# Reading a nanobody interface with DNA-binding protein HU

A phenylalanine at the end of a helix is the landmark of this site on DNA-binding protein HU from Bacteroidales. Beyond it lie a largely hydrophobic helical surface and a β-strand. All structures here are computer models, and all effects on binding are predicted from them rather than measured.

Target: MNNKEFISELSRRFVYTNKDTTQLVSSVISIMTQQLQDGNTVAIQGFGTFEVRKKLERISINPATQQRMLIPPKLVLTYKPSAILKEKFK

Starting nanobody: QVQLVESGGGLVQAGGSLRLSCAASGFTSRDPIIAWFRRAPGKEREFVAAIFLLFGITFYTDSVKGRFTISRDHAKNTVSLQMNSLRPEDTAVYYCAAEDRPSGSRLEFDYWGQGTRVTVSA

Numbering is sequential along each chain, not by an antibody scheme. Each round mutates the baseline, the best nanobody so far.

## CDR3 and the target's helical face

The binder's S105, in CDR3, rests against target S30. After S105R, how well does this nanobody bind?

Probably about as well as before, by prediction, so the baseline stays. Arginine only grazes target I31 and Q34, apparently gaining little from its length.

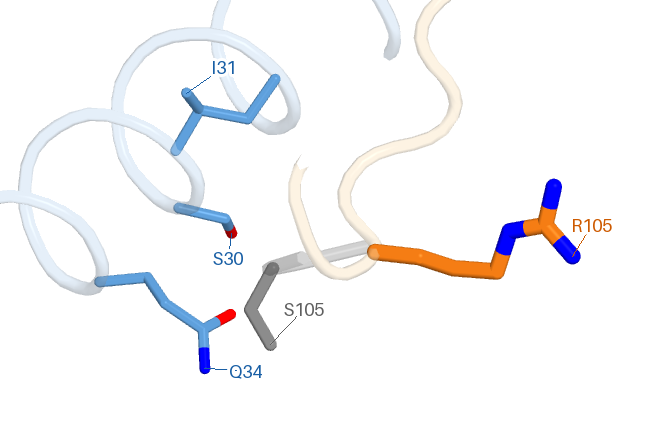
S105R near target S30, I31 and Q34, with the old side chain gray, the new one orange and target residues blue. Only one of the repeated predictions is pictured each time, with dashes for its possible hydrogen bonds; only those that persist from model to model count as bonds in the text.

## The CDR2 aromatics and surrounding contacts

Binder F59, in CDR2, packs against target I31, M32, Q35 and V42, while CDR3's L107 meets target I31 and Q35. Judge the F59Y and L107T variant: does predicted binding drop?

Yes, sharply, and no reliable bound arrangement emerges. Both mutations bring hydroxyls to a mostly nonpolar patch, a plausible cost, but their effects cannot be separated.

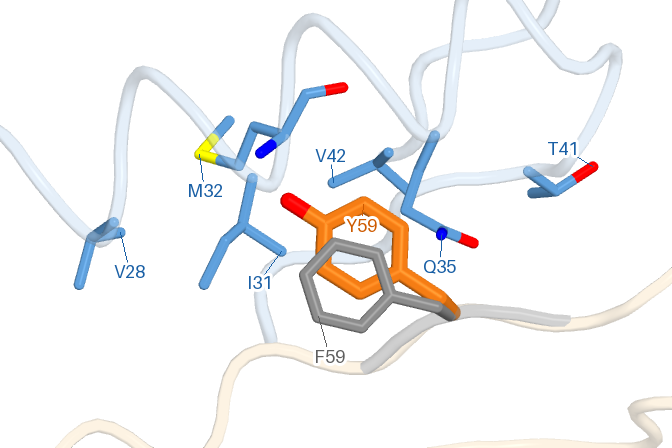
F59Y laid onto the baseline pose, near target I31, M32, Q35 and V42.

CDR1's R30 lies against target Y16. What happens if we pair R30Y with F59R, replacing the ring on target I31, M32, Q35 and V42?

Predicted binding gets far weaker, and the nanobody's placement becomes uncertain. Burying a charge at binder position 59 is a likely penalty, though R30Y may contribute.

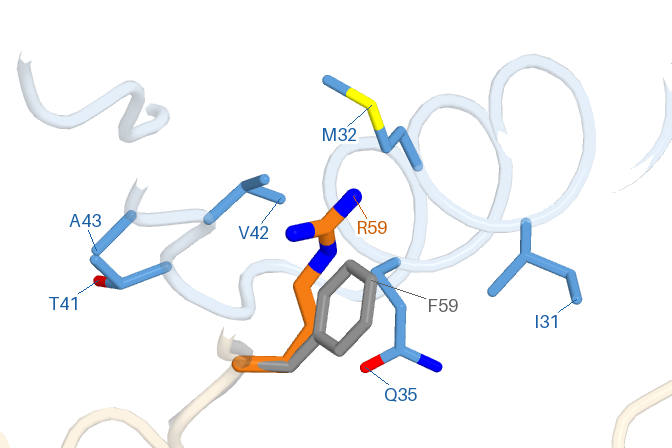
F59R laid onto the baseline pose, near target I31, M32 and V42.

In CDR2, F55 covers target F14, L24 and V28, and T58 hydrogen-bonds to the backbone of target A43. Do F55R and T58L together make a weaker binder?

Yes, a much weaker one in the model, with no dependable pose. Arginine suits that hydrophobic patch poorly and leucine lacks threonine's hydroxyl, so either could be responsible.

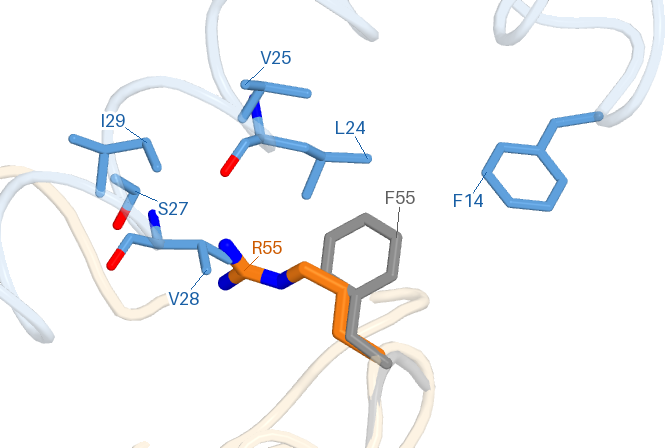
F55R laid onto the baseline pose, near target F14, L24 and V28.

## CDR3 beside the target's serines

The baseline is still the starting design, with its S105 against target S30. After S105L, how well does it bind?

Much less well, the prediction suggests, and the mutation is dropped. There are no trustworthy contacts to explain why, but the tolerance of arginine points to polarity rather than size.

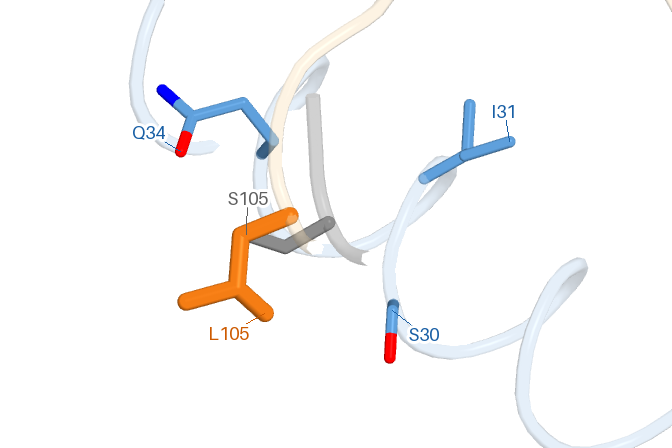
S105L near target S30, I31 and Q34.

The backbone of CDR3's P102 hydrogen-bonds to target S27. Judge the P102V variant: does predicted binding drop?

No, it climbs, and P102V joins the baseline. Valine only brushes target S27 and I31, while the backbone of binder G104 takes over the bond to S27. Binder I57 loses contact with target M32. Removing proline's constraint may let the loop settle more comfortably.

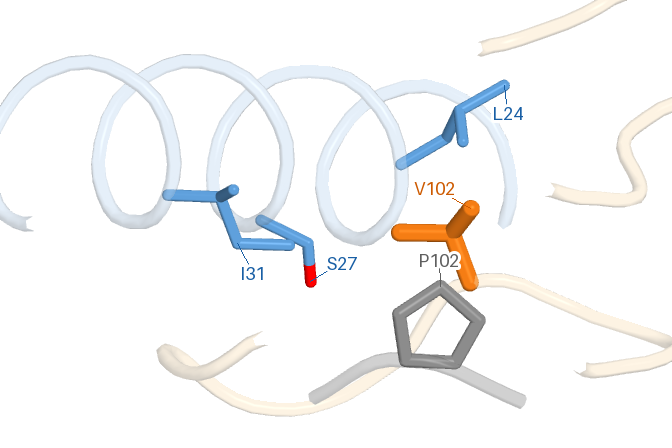
P102V near target L24, S27 and I31.

## The target's aromatic corner

CDR1's R30 now lies against target F14 and Y16 and hydrogen-bonds to F14's backbone. What happens if we go with R30G?

Binding is predicted to weaken greatly, leaving no convincing pose, so R30 stays. Glycine presumably gives up both the packing and the hydrogen bond, and may loosen the loop.

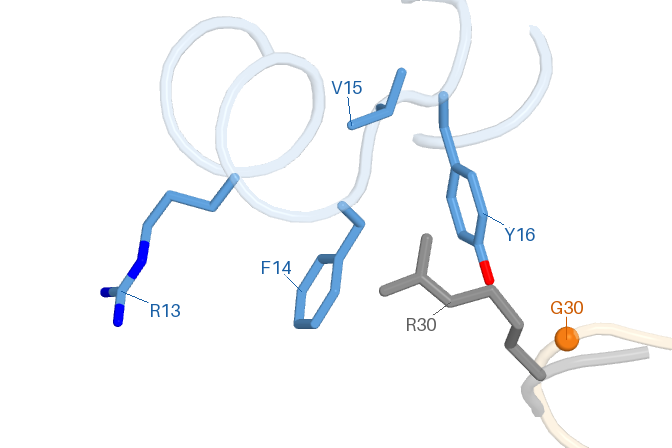
R30G near target R13, F14, V15 and Y16.

Nearby, binder F55 still spans target F14, L24 and V28. Might F55L make this a weaker binder?

Yes, it is predicted to be weaker and is set aside. Leucine misses target F14 and only skims L24 and V28. Binder D31 also loses target L24, and binder G104 its bond to target S27. Hydrophobicity seems insufficient without the ring's reach.

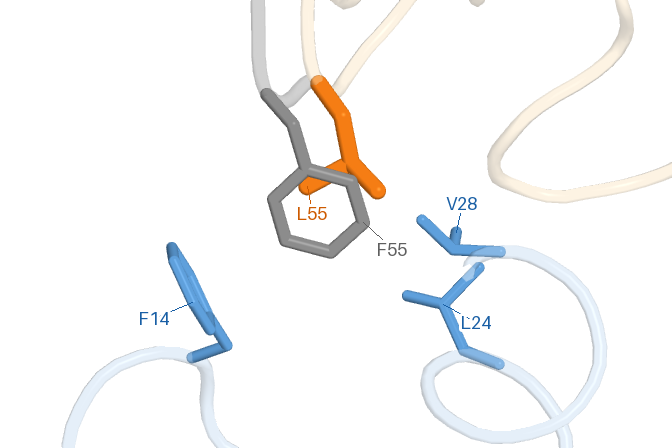
F55L near target F14, L24 and V28.

## Along the target's helix

CDR3's G104 bonds through its backbone to target S27. After G104P, how well does the nanobody bind?

Far less well, by prediction, so glycine remains. Proline rests on target S27 and bonds through its backbone to target S30. Binder I57 and V102 gain contacts, while L107 loses target Q35. These contacts do not explain so large a fall; backbone strain might.

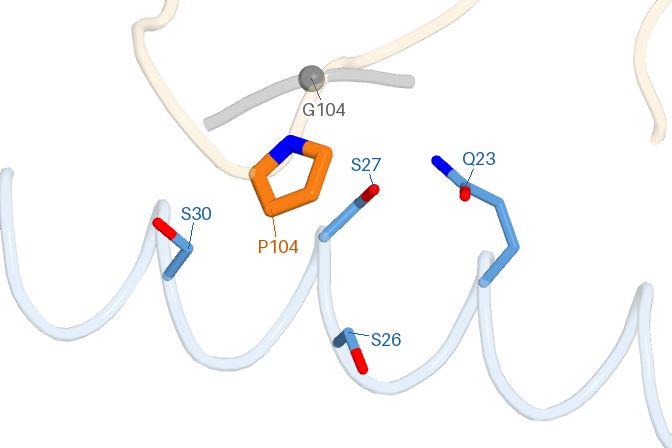
G104P near target Q23, S26, S27 and S30.

Binder F59 sits on target I31, M32, Q35 and V42, whereas CDR3's R106 just reaches I31. Judge F59M with R106M: does predicted binding drop?

No, it holds roughly steady, and the baseline is unchanged. M59 keeps the ring's partners except target M32, and M106 still grazes target I31. Binder R101 gains a salt bridge to target D20 and binder S103 a backbone bond to target S27, while binder T58 loses a bond to target A43. Methionine may be a passable nonpolar substitute, though these shifts could mask a cost.

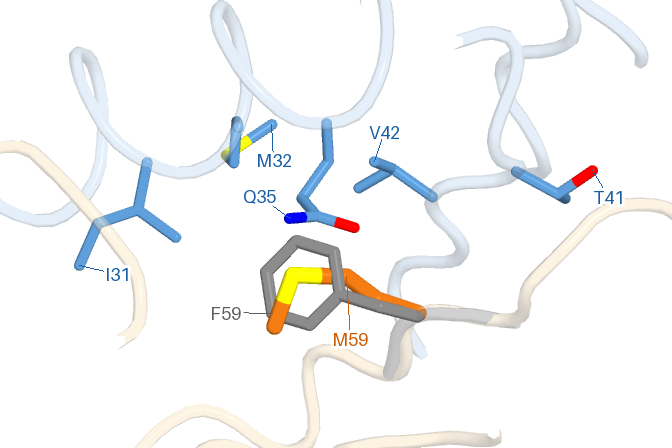
F59M near target I31, M32, Q35 and V42.

## CDR2, from the aromatic corner to the strand

CDR2's L54 leans on target F14. What happens to binding with L54G?

It gets much weaker in the model, with no settled placement, and L54 is retained. Losing the side chain probably uncovers the target's ring and makes the loop floppier.

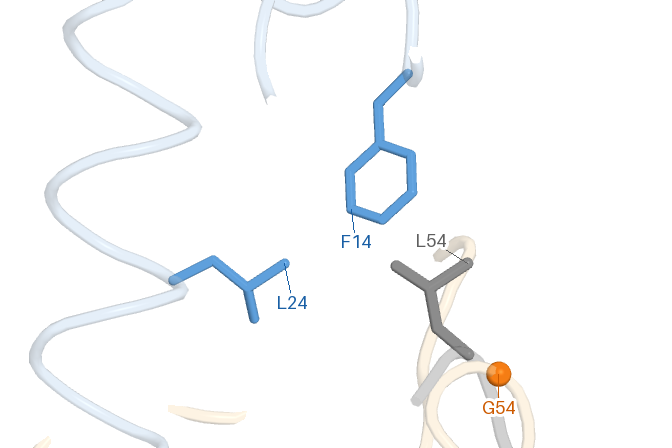
L54G near target F14 and L24.

L54I swaps that same leucine on target F14 for its isomer. Does this make a weaker binder?

Yes, weaker by prediction, so leucine stays. Isoleucine makes no lasting target contact. It branches closer to the backbone, which suggests that shape matters here as well as hydrophobicity.

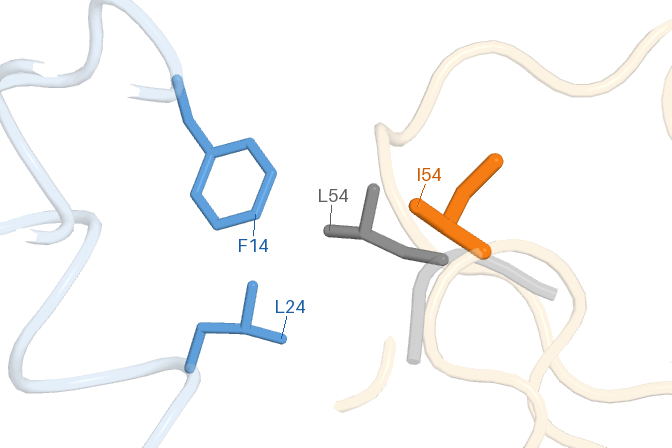
L54I near target F14 and L24.

Binder T58 pairs backbone to backbone with target A43, and its hydroxyl also bonds to that backbone. After T58M, how well does the nanobody bind?

Probably better than before, the model indicates, and T58M is carried forward. Methionine keeps the backbone pairing and lies across target A43 and Q45, packing that may outweigh the lost hydroxyl. Binder R30 and D31 also gain hydrogen bonds to target Y16, and binder I57 regains target M32.

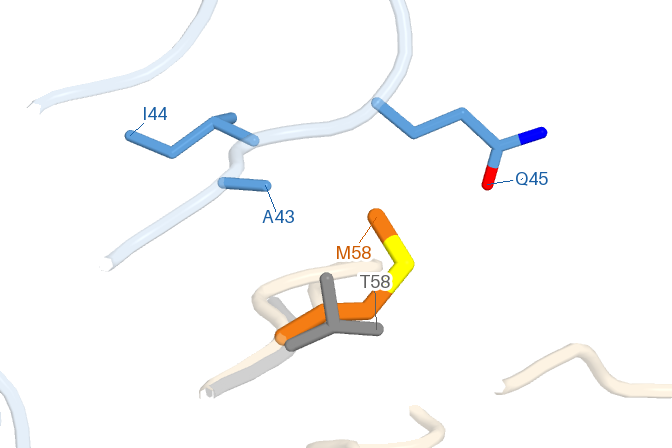
T58M near target A43, I44 and Q45.

## Across CDR2 and CDR3

CDR3's E99 has no persistent contact with the target. Judge the E99Q variant: does predicted binding drop?

No, it stays about level, and the baseline stands. Glutamine finds no steady partner either, so the charge seems unimportant. Binder V102 loses a contact with target I31, at no evident cost.

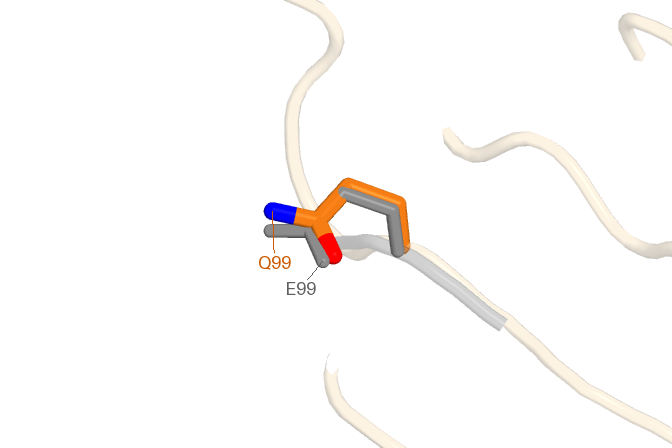
E99Q, with no target residue close enough to be drawn.

CDR2's F52 presses on target V28 and I31, while binder E99 lacks a steady target partner. What happens if we combine F52I with E99Q?

Predicted binding improves, and both enter the baseline. I52 lightly touches target V28, and Q99 remains unengaged. Binder V102 shifts from target I31 onto L24 and S27. Because E99Q alone changes little, F52I probably drives the gain, perhaps by making room for CDR3, although the two may cooperate.

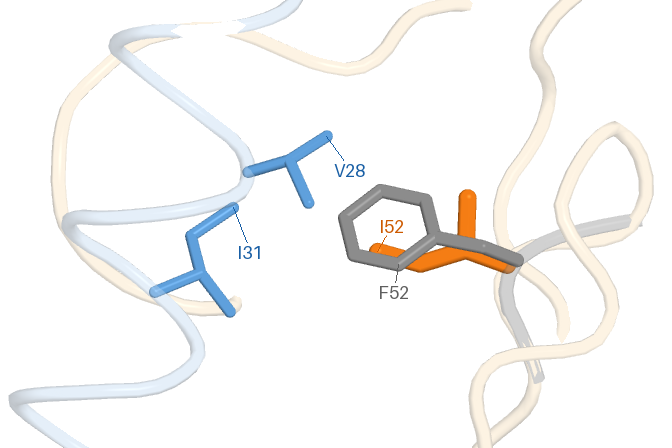
F52I near target V28 and I31.

CDR2's I57 nestles against target M32 and I44. Would I57L make this a weaker binder?

Not weaker, just about equivalent in the prediction, so I57 stays. Leucine meets the same partners, suggesting that this spot accepts either branching pattern.

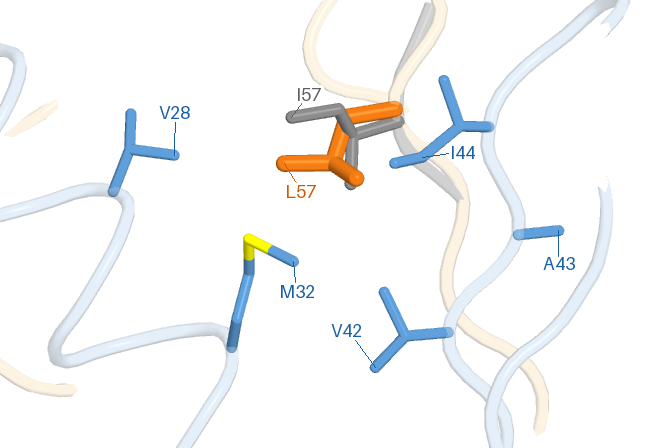
I57L near target V28, M32, V42 and I44.

Binder S105 now only skims target S30, I31 and Q34. After S105D, how well does the nanobody bind?

It is expected to bind about as well, and serine is kept. Aspartate makes the same glancing contacts. With either charge tolerated and leucine disfavored, albeit on different baselines, this position seems to prefer polar side chains.

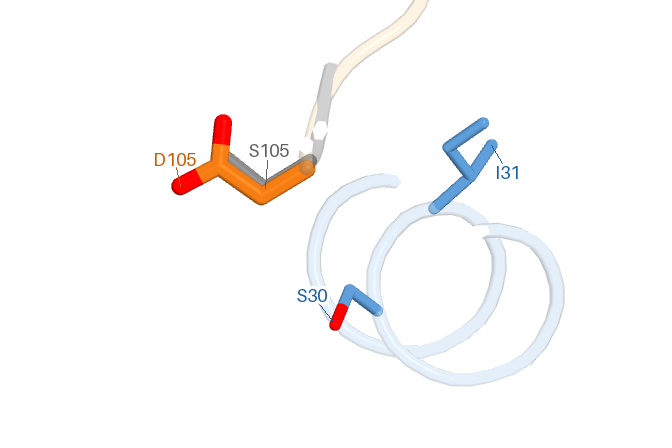
S105D near target S30 and I31.

## The whole interface

The best design carries F52I, T58M, E99Q and P102V. It has a confidently modelled interface and is predicted to bind far better than the start.

Final nanobody: QVQLVESGGGLVQAGGSLRLSCAASGFTSRDPIIAWFRRAPGKEREFVAAIILLFGIMFYTDSVKGRFTISRDHAKNTVSLQMNSLRPEDTAVYYCAAQDRVSGSRLEFDYWGQGTRVTVSA

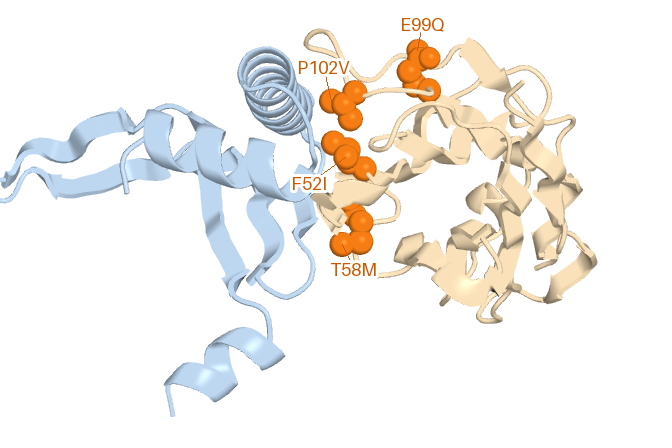
The final complex, with the target pale blue, the binder pale orange and side chains that differ from the start as orange spheres.

The predictions favor well-fitted nonpolar cover for the target's helical surface. Around target F14, that means binder R30's long side chain, leucine at 54 and an aromatic ring at 55. Binder F59 and L107 cover target I31 and Q35, with methionine a possible alternative at 59. Binder position 57 takes isoleucine or leucine, and 52 appears to prefer isoleucine to phenylalanine.

Along the strand, the favored design pairs the backbones of binder G56, M58 and Y60 with target Q45, A43 and T41. Methionine adds packing, and binder K65 forms a salt bridge with target E51. In CDR3, the models favor valine at 102, glycine at 104 and a polar residue at 105.

They argue against proline at binder position 102 or 104, leucine at 105, and trimming or reshaping the side chains around target F14. Polar or charged replacements on the hydrophobic patches also look unfavorable, although that evidence comes only from paired mutations.